Reading a minibinder's interface with a CheW-like protein

The binder covers a largely nonpolar surface on its target, a CheW-like domain-containing protein from Pseudomonadota. This surface is made mainly of a proline-rich loop, neighbouring strands and the end of a helix near the C-terminus. Nothing here has been assayed, and every structure and effect on binding is a model's prediction.

The target sequence is: MPAPALERIHALELPLHGATLLVPSANVAEVVNVGDFTPVPLAPGWLLGVTPWRTLAVPVVSFEALMGGTVTTPTPSSKVVILYPLPGRRDWEFYGLLTHAEPHPQTVDSALALAATSAELPDTPYVAAGLKLGGRLLVIPDLEALKKAFYP

The 70-residue starting binder is: MSLLERVIERVRETLGDEAVEFFMKFDLSAIKGLVRVFIELGLENEEEFIRFLVEEKREVWEENKDRFRQ

Co-folded model of the target and the binder:
């Protein structure tokens, strides 16, 4: 019998209301404090607005609202996680996700993670998969679904 | 005329040349970002977008015009 795979994935846990999102650390450009969001008139409620970041105006999204939940107002504990552009987008098309608390590093060891069943996942196109780690459910975003939502 | 140009012209018509000068100096990147996101989302009601955006910029201009004029 060959030895189990020894893959470790460095990720960041993004605390959301009602879920914890898991993203690879390599996809994260920066975690920043919440600044002012400038609303985009007539945009869907899940688009919180744009915020300045470096030389760009970056759209900030509520993942909870994308999943059909309530849009939450940022608090002093909130952070914005700036992510690199979705696959196939231009290299300046960063986007942000609002979290209600400080994201934290999570190394995912394939030997310790259990795949979540479809019954355990939120009923939404925006979640691709889930992992159970130490009894906690971590959900993985569906990047193609995000791309369709951001660039219809 | 592009949506960005229409926003700028509406600011000029509503708030004057001095307001346009102010926003071109201090807010152009943000205005471009709003226009870009509106277009990328495929939103269609451009006149209502312009109206809401310019009303927000009126408030910003009223708060800053005295300092800008000095």
């Amino acid at each position: 019998m060959p030895a189990p795979a020894l893959e470790r994935i460095h990720a960041l846990e993004l605390p959301l209301h009602g879920a914890t999102l898991l993203v690879p650390s390599a996809n994260v450009a920066e975690v920043v404090n919440v600044g002012d969001f400038t609303p985009v008139p007539l945009a869907p409620g899940w688009l919180l607005g744009v915020t300045p970041w470096r030389t760009l105006a970056v759209p900030v999204v509520s993942f909870e609202a994308l999943m059909g939940g309530t849009v939450t107002t940022p608090t002093p504990s909130s952070k914005v996680v700036i992510l690199y552009p979705l696959p196939g987008r231009r290299d300046w098309e960063f986007y942000g996700l609002l979290t209600h608390a400080e994201p934290h590093p999570q190394t995912v060891d394939s030997a310790l993670a259990l795949a979540a069943t479809s019954a355990e996942l939120p009923d939404t196109p925006y979640v691709a998969a889930g992992l159970k780690l130490g009894g906690r459910l971590l959900v993985i975003p569906d990047l193609e679904a995000l791309k369709k939502a951001f660039y219809p | 005329m592009s949506l960005l140009e229409r926003v700028i012209e509406r600011v000029r018509e509503t708030l004057g040349d001095e307001a346009v000068e102010f926003f071109m100096k201090f807010d152009l990147s943000a205005i471009k970002g709003l226009v870009r996101v509106f277009i990328e989302l495929g939103l269609e009601n451009e006149e209502e977008f312009i109206r809401f955006l310019v009303e927000e910029k009126r408030e910003v201009w009223e708060e800053n015009k005295d300092r800008f004029r000095q």

The binder's second helix lies across the site, while its third helix meets the target loop around P41 and L42. Each variant makes one replacement in the binder and is compared with the parent sequence, meaning the best design so far.

What does F38V do in the second helix? It is predicted to weaken binding. The phenylalanine rests against target L42, whereas the valine variant cannot be placed reliably. A short, branched side chain may fill the ring's space poorly, and F38 stays.

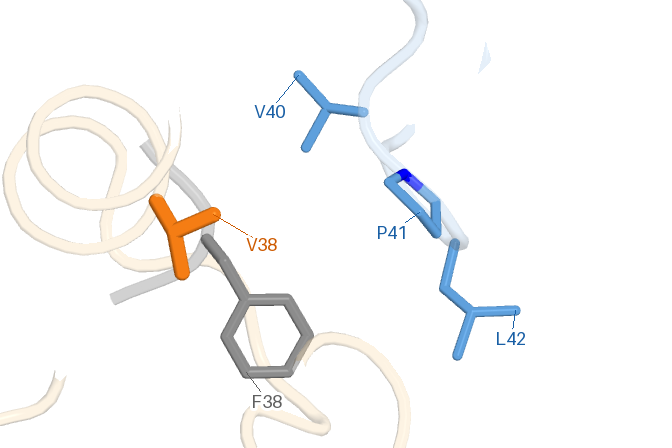
F38V, with the old side chain in gray, the new one in orange and target V40, P41 and L42 in blue. The close-ups each come from a single predicted structure, whose polar contacts are dashed; only those that persist from model to model count as bonds in the text.

How does R36F, in the same helix, fare? It is inferior by the score. Arginine donates a hydrogen bond to the backbone of target A57, which a phenyl ring cannot do. That loss is a plausible cause, although the variant's pose is uncertain.

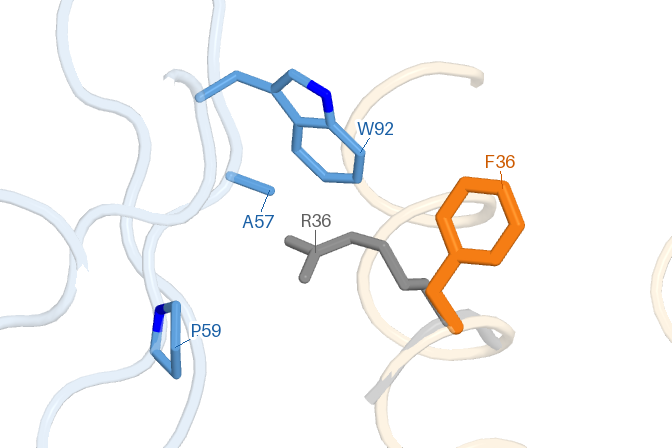
R36F laid onto the parent's pose, near target A57, P59 and W92.

What follows from L34W? The modelled interaction gets weaker. Leucine nestles against target T38, V40 and V50, between loop and strand. No dependable arrangement emerges with tryptophan, which may be too bulky for this space.

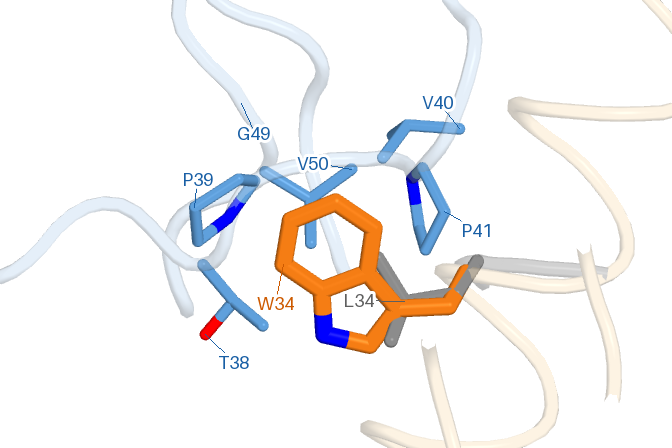
L34W laid onto the parent's pose, near target T38, V40 and V50.

Does E56Q, in the third helix, matter? It is predicted to strengthen binding greatly, and the variant becomes the parent sequence. Glutamate has no lasting contact with the target, while glutamine hydrogen-bonds to the backbone of target P39. An amide can donate a hydrogen to a backbone carbonyl and a carboxylate cannot, which likely explains the gain.

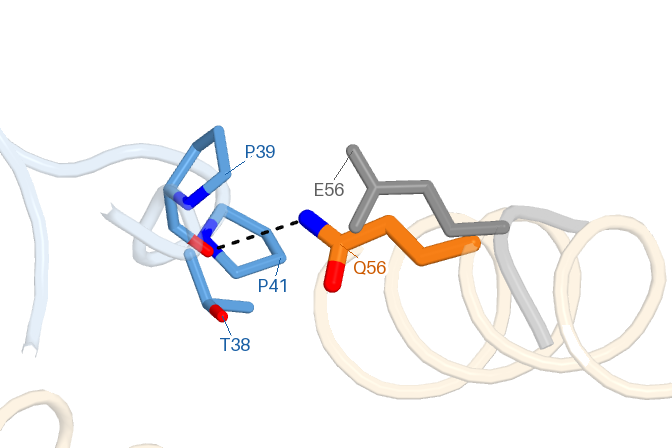
E56Q beside target T38, P39 and P41.

What about L53V, one turn earlier? The score is essentially level, so leucine stays. Leucine only grazes target P41 and valine sits against it, but the closer contact brings no evident benefit.

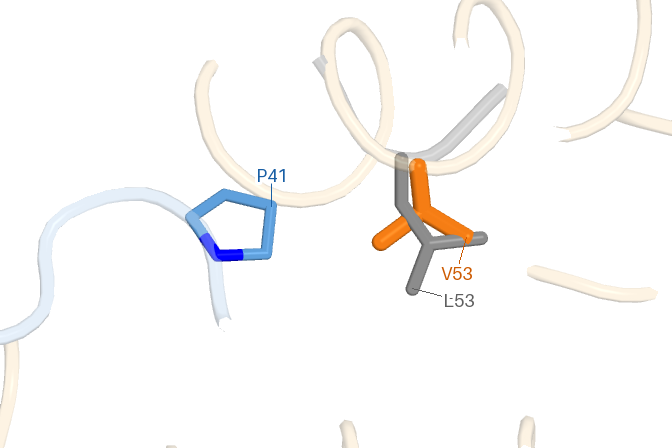
L53V beside target P41.

What happens with L43M, in the binder's connecting loop? The modelled interaction gets much weaker. Leucine lies against target L42 in the parent sequence, and the methionine variant has no trustworthy pose. Both residues are nonpolar, so leucine's branched, less flexible shape may be what counts.

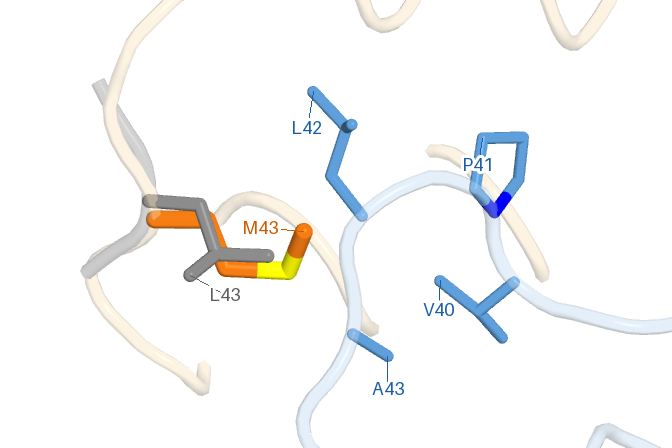
L43M beside target V40, P41, L42 and A43.

How does the third helix respond to F52E? This variant is superior by the score and is carried forward. Phenylalanine touches target P41 and L42, whereas glutamate keeps only P41. The contacts do not explain the gain.

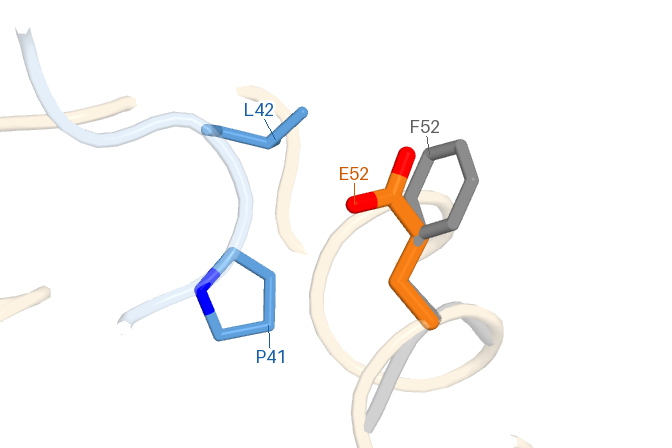
F52E beside target P41 and L42.

What does the charge reversal E48K do in that helix? It is predicted to weaken binding sharply. Both side chains lean on target L42, so packing offers no explanation. The charge itself may matter, either toward the target or within the binder.

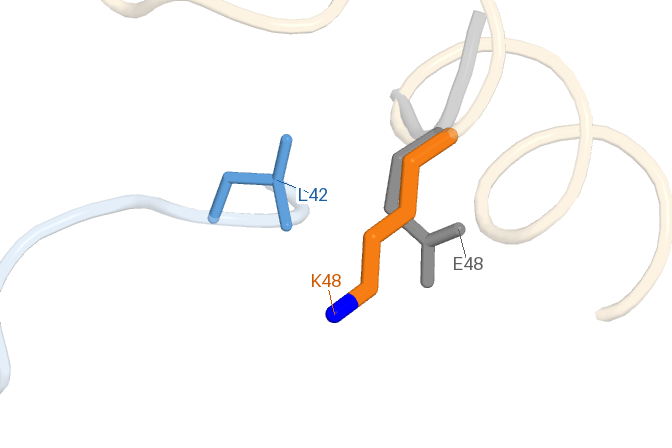
E48K beside target L42.

And E40L, in the second helix? It is far inferior by the score. Glutamate touches target Y151 and lies near the like-charged target E93. Leucine keeps the Y151 contact, while binder R36 gains a salt bridge to E93 and binder V37 meets target P59. These seemingly favorable changes leave the result unexplained, a reminder that removing an apparent repulsion need not help.

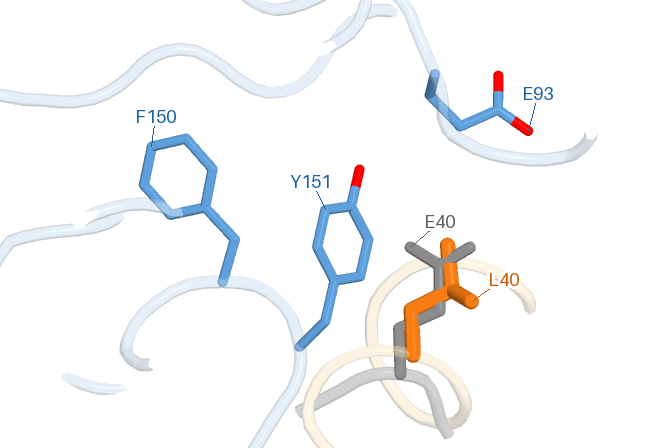
E40L beside target E93, F150 and Y151.

Where does E52K lead? The modelled interaction gets weaker, and glutamate is retained. Lysine keeps the contact with target P41 and adds L42, so lost packing is an unlikely cause. Positive charge may suit this position poorly.

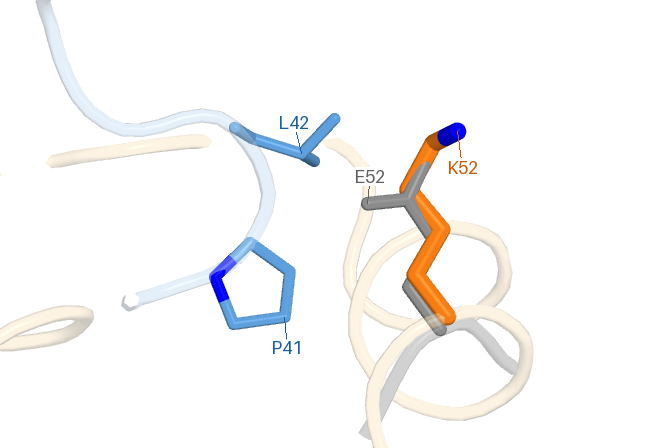
E52K beside target P41 and L42.

What comes of F49I, also in the third helix? Predicted binding weakens greatly. Phenylalanine lies against target P41, and with isoleucine the binder's placement becomes doubtful. Aromatic rings pair well with proline rings, an interaction that isoleucine probably cannot match.

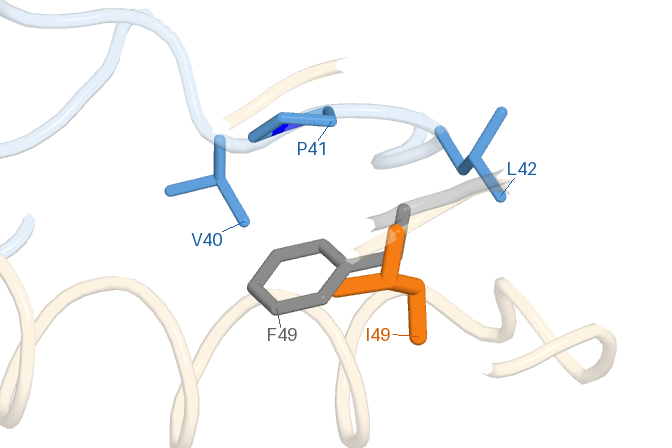
F49I laid onto the parent's pose, near target V40, P41 and L42.

Does S29K, in the second helix, make a difference? The modelled interaction is about as strong as before, and serine remains. Both residues hydrogen-bond to the backbone of target T55. Lysine also lies along target T55 and L56, and binder R36 reaches target W92, without apparent reward.

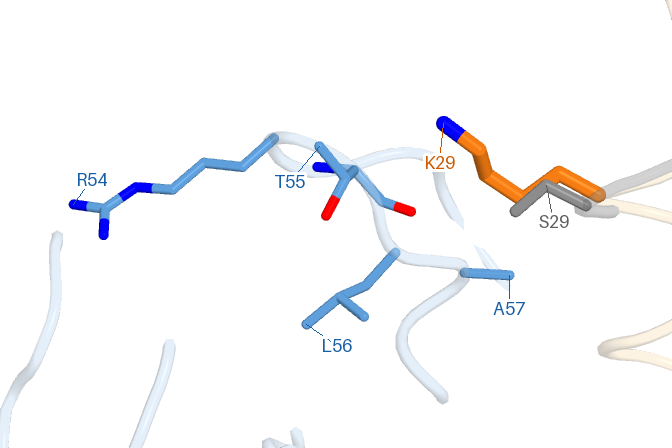
S29K beside target R54, T55, L56 and A57.

What about A30I, next door? It is predicted to strengthen binding and joins the parent sequence. Alanine only brushes target A57, while isoleucine reaches target T38, V50 and P52. The larger side chain probably covers a mostly nonpolar patch that alanine leaves open.

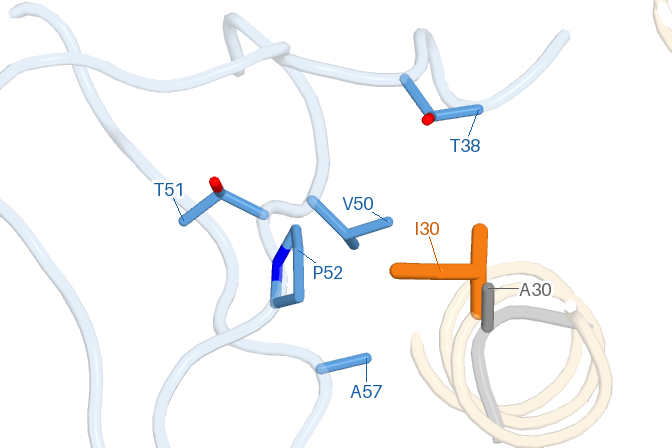
A30I beside target T38, V50, P52 and A57.

How does S29H compare with this new parent sequence? It is about equal by the score and is not adopted. Serine now only skims target T55, L56 and A57, and histidine is similarly loose against those residues and P52.

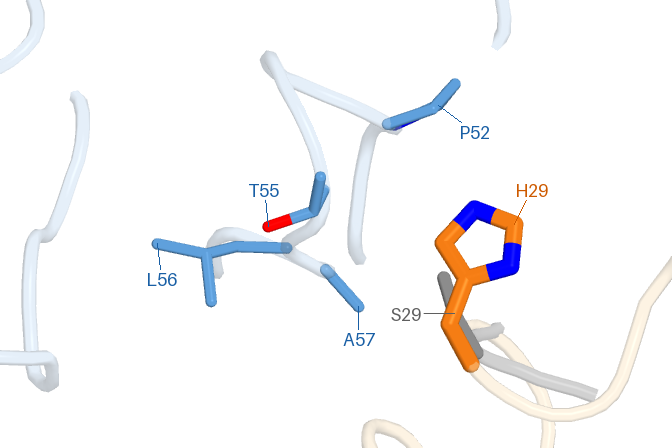
S29H beside target P52, T55, L56 and A57.

What does L53V do with E52 and I30 present in the binder? Predicted binding is again essentially unchanged. Valine once more turns a glancing touch on target P41 into a firmer one, and leucine is kept.

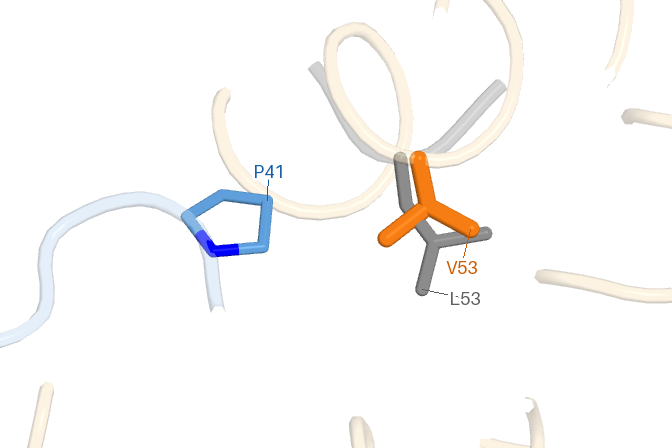
L53V beside target P41.

What is the effect of S29N? The score hardly moves, so serine stays. Asparagine hydrogen-bonds to the backbone of target T55, where serine makes only faint contact. This position appears to tolerate varied polar side chains.

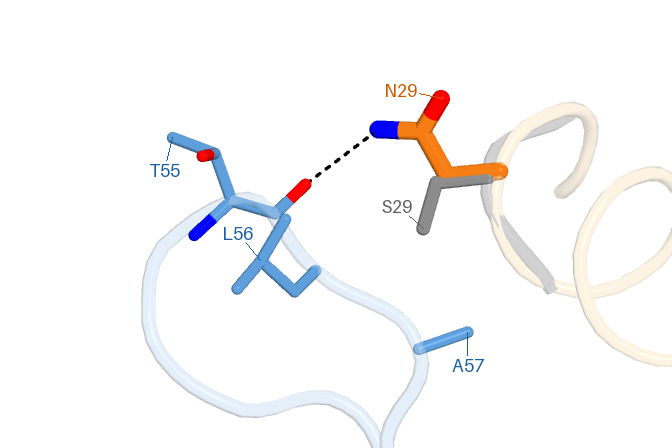
S29N beside target T55, L56 and A57.

What happens when L34A shortens a side chain? The modelled interaction holds steady, and the parent sequence stands. Leucine's packing against target T38, V40 and V50 dwindles to light contact with V40 and V50. Meanwhile binder I30 gains target T51 and A57, and binder L53 settles against target P41, which may compensate.

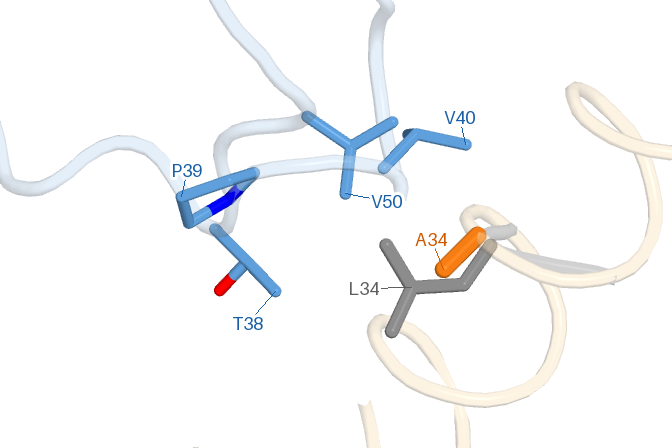
L34A beside target T38, P39, V40 and V50.

How does F38Y fare? It is neither superior nor inferior by the score, and phenylalanine remains. That ring now lightly touches target V40, P41 and L42, and tyrosine grazes V40 and L42. Set beside F38V, this suggests that an aromatic ring is useful even with little target contact, perhaps in supporting the binder's fold.

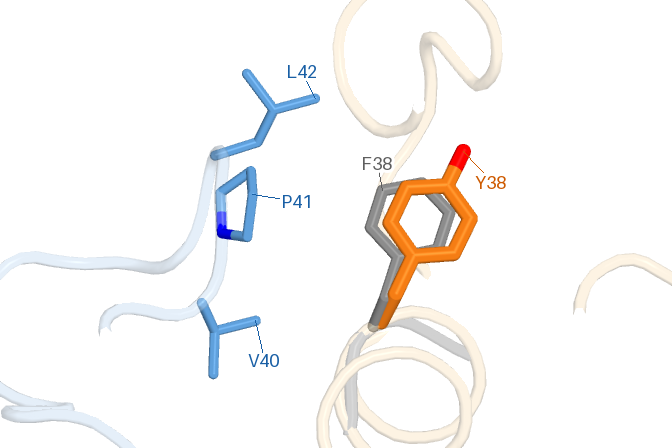
F38Y beside target V40, P41 and L42.

What does E52I do? It leaves predicted binding about the same and is not carried forward. Isoleucine touches target L42 as well as P41, glutamate's partner. Negative charge therefore seems inessential here, and the poorer showing of phenylalanine and lysine may reflect their size or, for lysine, its positive charge.

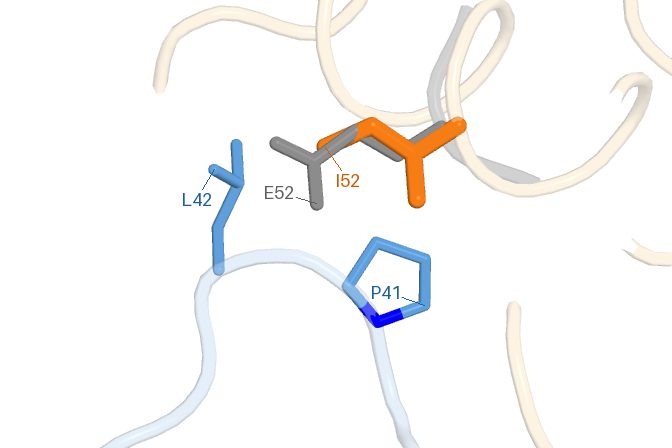
E52I beside target P41 and L42.

The best design overall is A30I/F52E/E56Q, which is far superior to the start by the score and has a confidently predicted interface.

Its sequence is: MSLLERVIERVRETLGDEAVEFFMKFDLSIIKGLVRVFIELGLENEEEFIRELVEQKREVWEENKDRFRQ

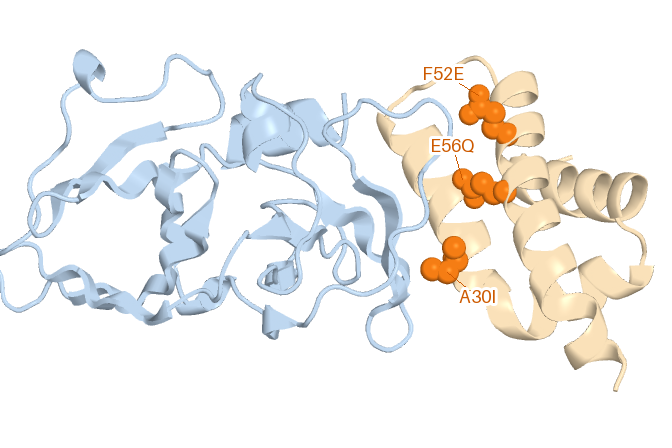
The whole final complex, with the target in pale blue, the binder in pale orange and the A30I/F52E/E56Q side chains as orange spheres.

Along the target's proline-rich loop, the predictions favor a hydrogen-bond donor at binder position 56 for the backbone of target P39, an aromatic ring at 49 against target P41, and leucine at 43 against target L42 and A43. Binder position 48 does much better with glutamate than lysine, and 52 accepts glutamate or isoleucine.

In the binder's second helix, they favor a branched nonpolar residue at 30 over target T38, V50 and P52, arginine at 36 for the backbone of target A57, an aromatic at 38, and glutamate at 40 beside target Y151. Binder V37 covers target V40, and binder L41 covers target W46 and F150, though no variant tests either. Binder positions 29 and 53 allow some latitude, and 34 accepts leucine or, with I30 present, alanine.

The predictions disfavor lysine at binder positions 48 and 52, phenylalanine at 36 and 52, tryptophan at 34, valine at 38, leucine at 40, methionine at 43 and isoleucine at 49. On this surface, the shape and chemistry of each side chain appear to matter more than simply adding contacts.